A methionine on a helix of nicotinamidase, an enzyme from Enterobacteriaceae, lies at the centre of the site considered here. The enzyme is the target, and the binder is a nanobody. Every structure and binding outcome below is a computed prediction, and none comes from an experiment.

Target sequence: MTVYSAFFDNGRRQKTTLDDWLRDHEIDELIIMGLATDYCVKFTVLDALQLGYKVNVITDGCRGVNIQPQDSAHAFMEMSAAGATLYTLADWEETQE

Starting nanobody: QVQLVESGGGMVQPGGSLRLSCAASGFTFSKYIMSWVRRAPGKGPEWVSTIFPNPGLTFYADSVKGRFTISRDNAKNTLYLQMNSLKPEDTALYYCARTLIGPHTRPEYDHWGQGTQVTVSS

In silico complex, binder last:
Amino acid sequence: MTVYSAFFDNGRRQKTTLDDWLRDHEIDELIIMGLATDYCVKFTVLDALQLGYKVNVITDGCRGVNIQPQDSAHAFMEMSAAGATLYTLADWEETQE
Amino acid sequence: QVQLVESGGGMVQPGGSLRLSCAASGFTFSKYIMSWVRRAPGKGPEWVSTIFPNPGLTFYADSVKGRFTISRDNAKNTLYLQMNSLKPEDTALYYCARTLIGPHTRPEYDHWGQGTQVTVSS
């Protein structure tokens, strides 16, 4: 299975320029959502956590492929166990004081 | 030790409702992801729904979405499944499962209850 991440090229042989760009702009906390929960989103979140970012995921802003019915739920479990903070959009809006 | 005891099953006609409960003991219930899984006759386990501890994020299999509602009461160490608009296809033994995960590992169910039977028939 081919794995996509915002931080590494397909096949994970080379970094993209994203990590360097974020550090150059002194960004250390990310808000992530998009497609697909169980593929690109999951791998981007896991890579960001491994690279030392604080990661927030907007779960209702994500949609999974779900080859198996539970794939999105399992992806969010993996992200949470790795240290990501999960929000619905509504919960996220409440944190914007 | 860890105990999970399901209840609330029974016989119901199609279109009916049931509310399942799962009493948990022997662990800090409020810190665990909990799931409902069912086994229909002659079939393997089928994931139904999952609820996170806080802020209580919930997820459902497509086959039950809109009909079933998972909830928990952390003060009572109890997991619930409200089942509405029941169909014959929902006939199964329903298990409450504690969901264990670690960083970079696949989720797994490390403890199950005995199950509670739900039968939907005319």

Residues are numbered sequentially along each chain, without an antibody numbering scheme. The methionine is target M77, and it begins surrounded by binder I33 in CDR1, T50 and F52 in CDR2, and T99, I101 and P107 in CDR3. Nearby, the binder's framework residue W47 rests on target P69, Q70 and A73. Each variant is built from the current lead, the best design so far, and compared with it.

The first substitution is F52Y in CDR2, and the prediction is weakened binding relative to the starting design. F52 lies against target F76, M77 and L86, all nonpolar, whereas the tyrosine variant cannot be placed reliably. A plausible reason is that the added hydroxyl must give up water without finding a hydrogen bond partner.

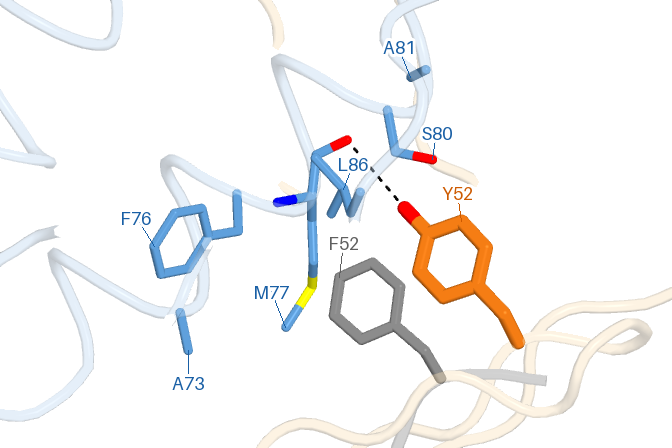
F52Y, with the old side chain gray, the new one orange, and target residues including F76, M77 and L86 blue. These views use one predicted model apiece and draw its polar contacts as dashes; the discussion ignores those that don't recur across predictions.

After P107F in CDR3, the predicted affinity is lower. The proline sits against target H74 and M77, and with phenylalanine no dependable arrangement of the complex emerges. Proline is compact and restrains the backbone, so the larger ring may crowd the helix or change the loop's shape.

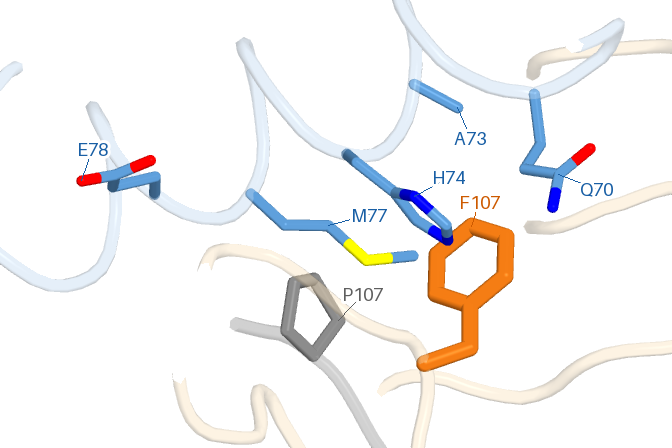
P107F beside target Q70, H74 and M77.

Due to L57Y in CDR2, the modelled interaction is undermined. Binder L57 meets target L86, a strand residue, in a simple pairing of aliphatic side chains. The variant's position on the target is uncertain, so we can only suppose that a long, flat ring fits less well.

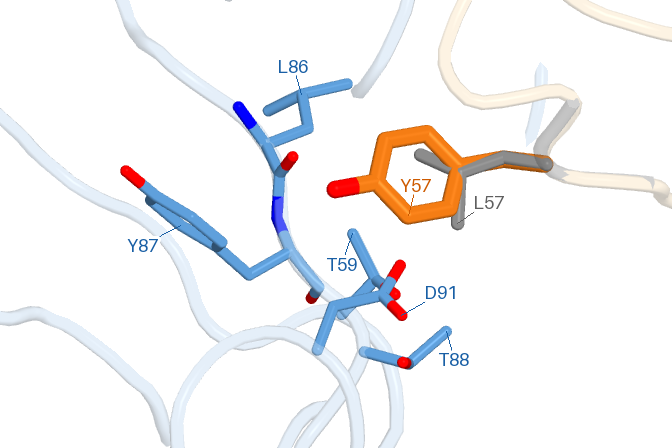
L57Y laid onto the earlier design's pose, near target L86, Y87 and D91.

If P107E is made, the binder is expected to bind the target worse. Proline's contacts with target H74 and M77 again give way to an unsettled complex. A charge beside methionine may be costly, but since an aromatic and an acidic replacement both lose, proline's own shape is the likelier common factor.

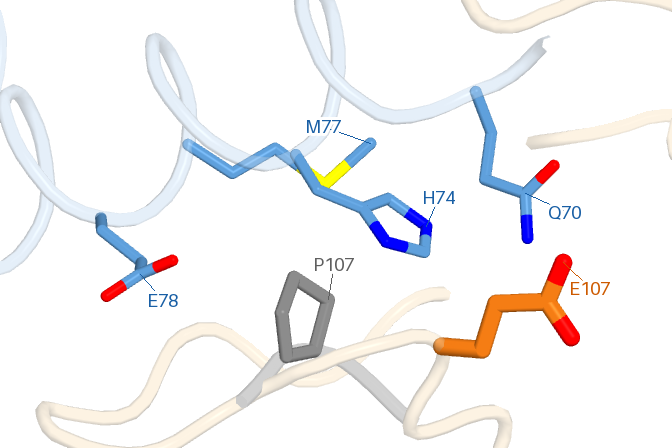
P107E overlaid on the earlier design's pose, with target H74, M77 and E78.

Comparing L57W with the current lead, the predicted advantage goes to the lead. Leucine touches target L86, while the tryptophan variant has no trustworthy placement. Together with L57Y, this suggests that bulky aromatics suit the position poorly.

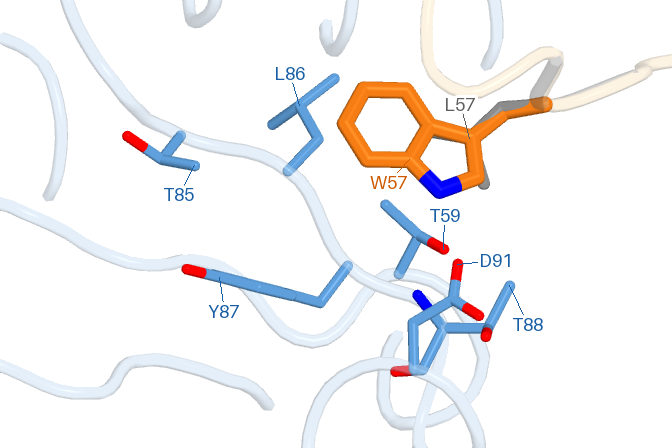
L57W superimposed on the earlier design's pose, near target L86, Y87 and T88.

For I101F in CDR3, the computed verdict is weaker binding. Isoleucine covers target M77 and A81, one helical turn apart, and the contacts of phenylalanine cannot be assigned with confidence. Both side chains are hydrophobic, so size or shape is the probable difficulty.

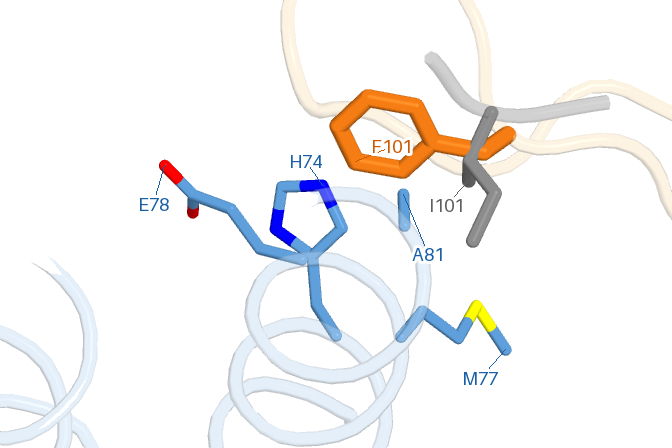
I101F with target H74, M77, E78 and A81.

After H104I, also in CDR3, the expected affinity falls. H104 has no persistent contact with the target, yet the isoleucine variant lacks a well-defined binding mode. The contacts do not explain this loss.

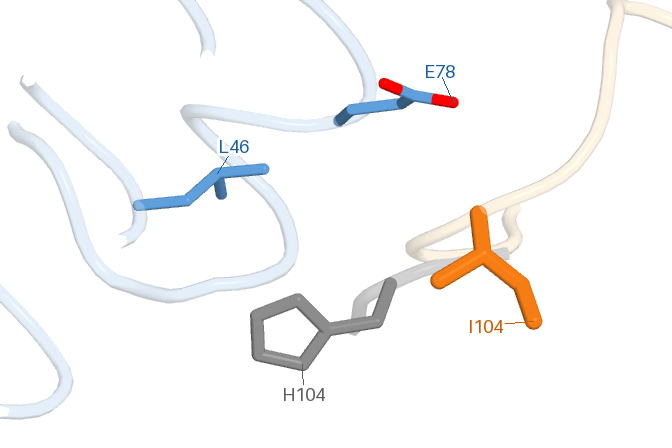
H104I with target L46 and E78.

With Y32H in CDR1, the predicted interaction is essentially undisturbed. Neither ring holds a steady contact with the target, which fits an exchange of little consequence. The starting design remains the current lead.

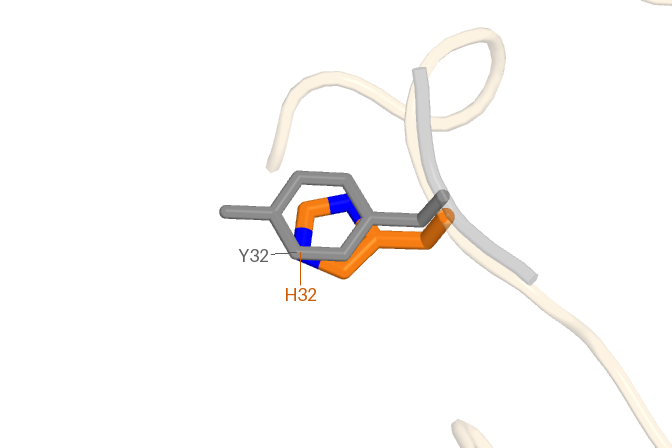
Y32H, with no target residue close enough to draw.

If the neighbouring substitution I33Y is made, the binder is predicted to bind better. Both isoleucine and tyrosine lie against target M77, so the partner stays the same. Aromatic rings often associate favourably with methionine's polarizable sulfur, and that may improve the quality of this contact. I33Y is carried forward.

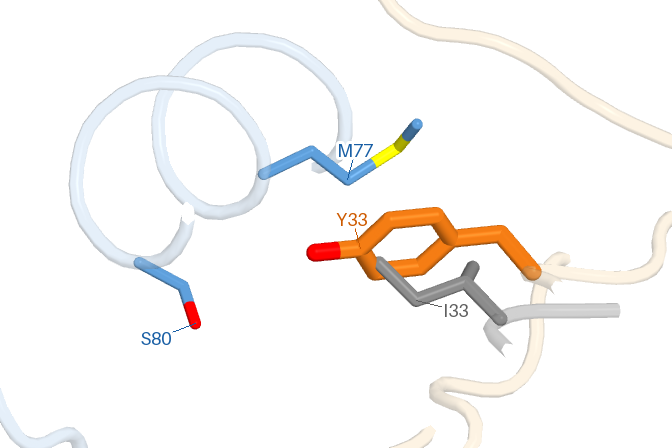
I33Y beside target M77 and S80.

Setting F59L in CDR2 against the new lead, the lead has a large computed advantage. Binder F59 spans target A73 and F76, and with leucine the nanobody finds no convincing position. Leucine keeps the hydrophobic character but probably lacks the reach and flat face needed to cover this patch.

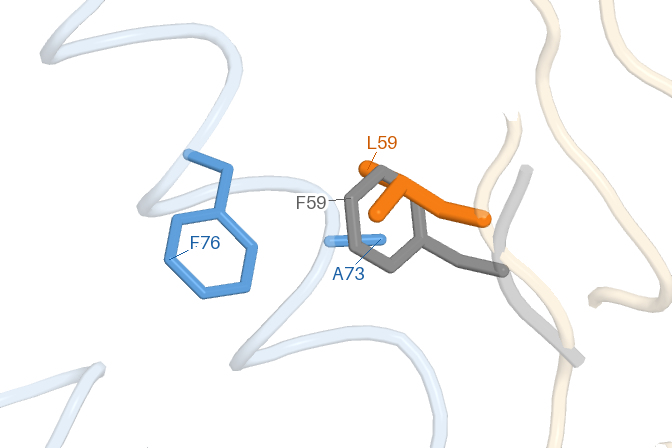
F59L facing target A73 and F76.

For G56K in CDR2, the prediction is improved binding. Glycine has no lasting target contact, whereas lysine forms a salt bridge with target D91. Binder F59 also gains a contact with target T59. The long side chain appears to extend the interface to a polar partner beyond the hydrophobic patch, and G56K joins the current lead.

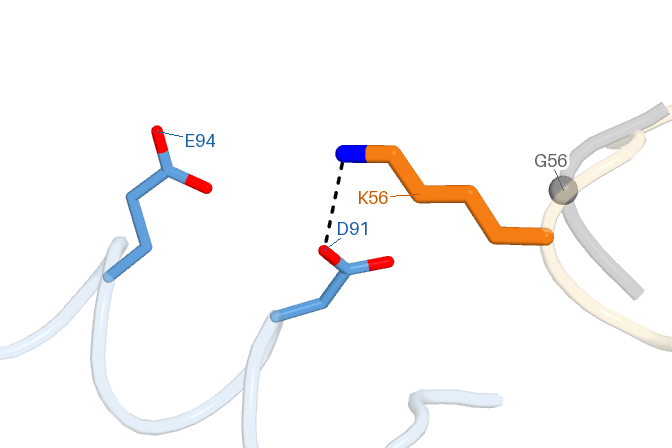
G56K with target D91 and E94.

After P103S in CDR3, the modelled affinity is higher. P103 touches target A81 in the starting design but has no steady partner in the current lead. S103 makes a backbone hydrogen bond to target H74, and binder I101 gains one as well. Removing the proline ring may let the loop settle against the histidine. The substitution is kept.

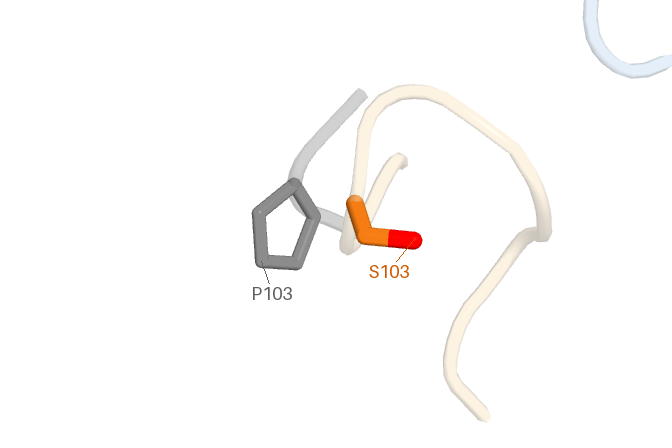
P103S, with no target residue near enough to be shown.

With K56S, the computed interaction is about as strong as before. Lysine lies against target D91 and pairs with its charge, while serine offers it a hydrogen bond. The tie suggests that a polar link to D91 is enough, with or without a positive charge. The lead retains K56.

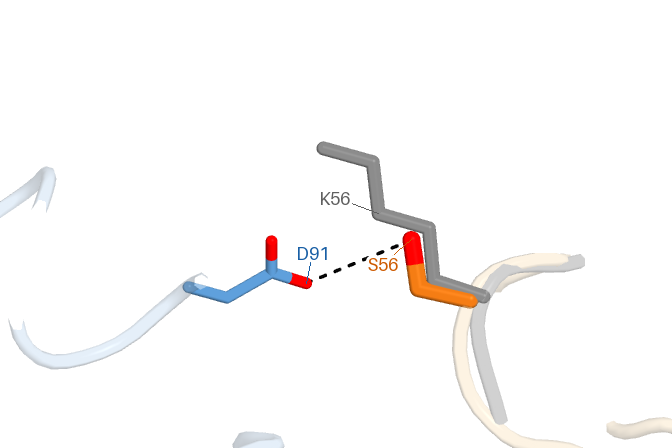
K56S next to target D91.

If H104Q is made, the binder is expected to bind about equally well. Histidine and glutamine both merely graze target K42, H74 and E78. Given the earlier loss with isoleucine, this peripheral position may prefer a polar side chain, although that comparison uses a different lead. H104 stays.

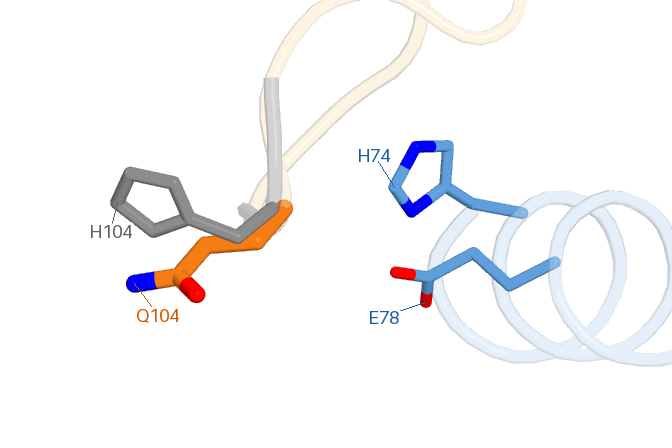
H104Q near target H74 and E78.

I101P against the current lead is, by prediction, roughly a tie. Proline preserves both the backbone hydrogen bond to target H74 and the packing against M77. Elsewhere, binder T99 picks up target M77 while binder F59 loses target T59, changes that may offset each other. The lead keeps I101.

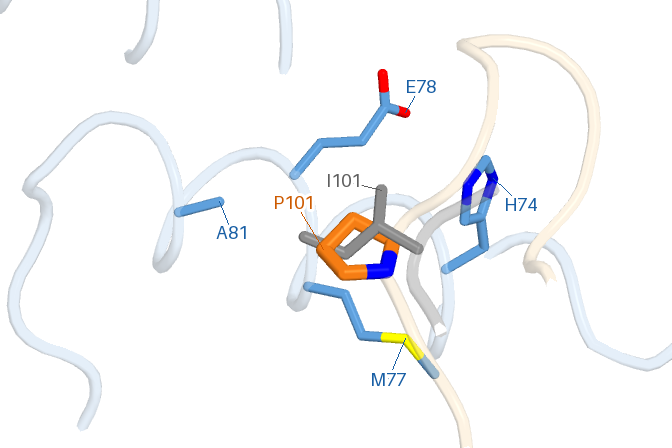
I101P alongside target H74, M77, E78 and A81.

For F59Y, the computed verdict is greatly weakened binding. The tyrosine ring still covers target A73 and F76, but the contact with target T59 is gone. The only chemical difference is a hydroxyl, which may be crowded or buried without a partner. Since leucine also fares far worse, the position seems to need both a full ring and a nonpolar tip.

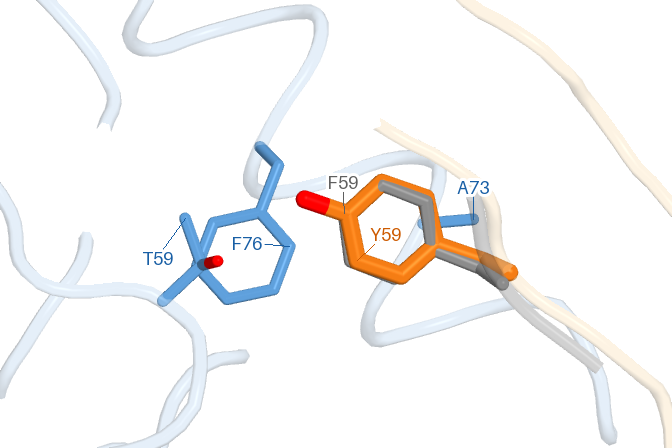
Binder substitution F59Y with target T59, A73 and F76.

After I101L/R106G in CDR3, the predicted affinity rises. L101 keeps the backbone hydrogen bond to target H74 and the contact with M77, and it also reaches E78. R106 only brushes target Q68 and H74, whereas G106 forms a backbone hydrogen bond to H74. Leucine's different branching may fit the helix better, and glycine may let the loop approach more closely. Neither is tested alone, so the credit belongs to the pair, and both are kept.

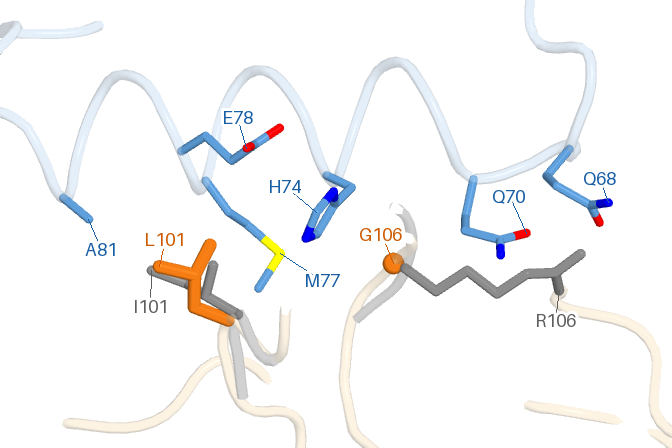
I101L/R106G with target Q68, H74, M77 and E78.

The best design overall is I33Y/G56K/I101L/P103S/R106G. It is predicted to bind far better than the start, and its interface is modelled with confidence.

Final nanobody: QVQLVESGGGMVQPGGSLRLSCAASGFTFSKYYMSWVRRAPGKGPEWVSTIFPNPKLTFYADSVKGRFTISRDNAKNTLYLQMNSLKPEDTALYYCARTLLGSHTGPEYDHWGQGTQVTVSS

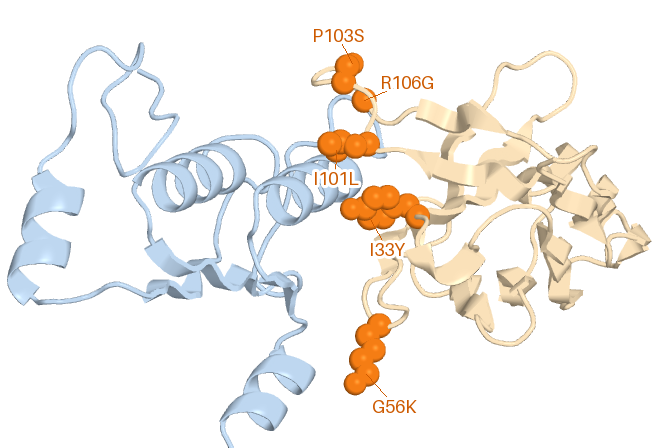
The whole final complex, with the target pale blue, the binder pale orange, and side chains that differ from the start as orange spheres.

For this target, the predictions favor a closely fitted, largely nonpolar core. Binder Y33 places a ring on target M77, F52 covers target F76, M77 and L86, and F59 covers target T59, A73 and F76. On the flanks, binder L57 meets target L86, and binder W47 rests on target P69, Q70 and A73.

Around that core, they favor specific polar links. Binder position 56 does best with a side chain that engages target D91, and lysine and serine serve about equally. CDR3 does best when L101, S103 and G106 all make backbone hydrogen bonds to target H74, with L101 also lying on target M77 and E78, and P107 against target Q70 and H74.

The changes to avoid, according to the same predictions, are an added hydroxyl at binder position 52 or 59, leucine in place of the ring at 59, bulky aromatics at 57, 101 or 107, glutamate at 107, and isoleucine at 104. Of the positions tested, binder F59 is the most costly to alter.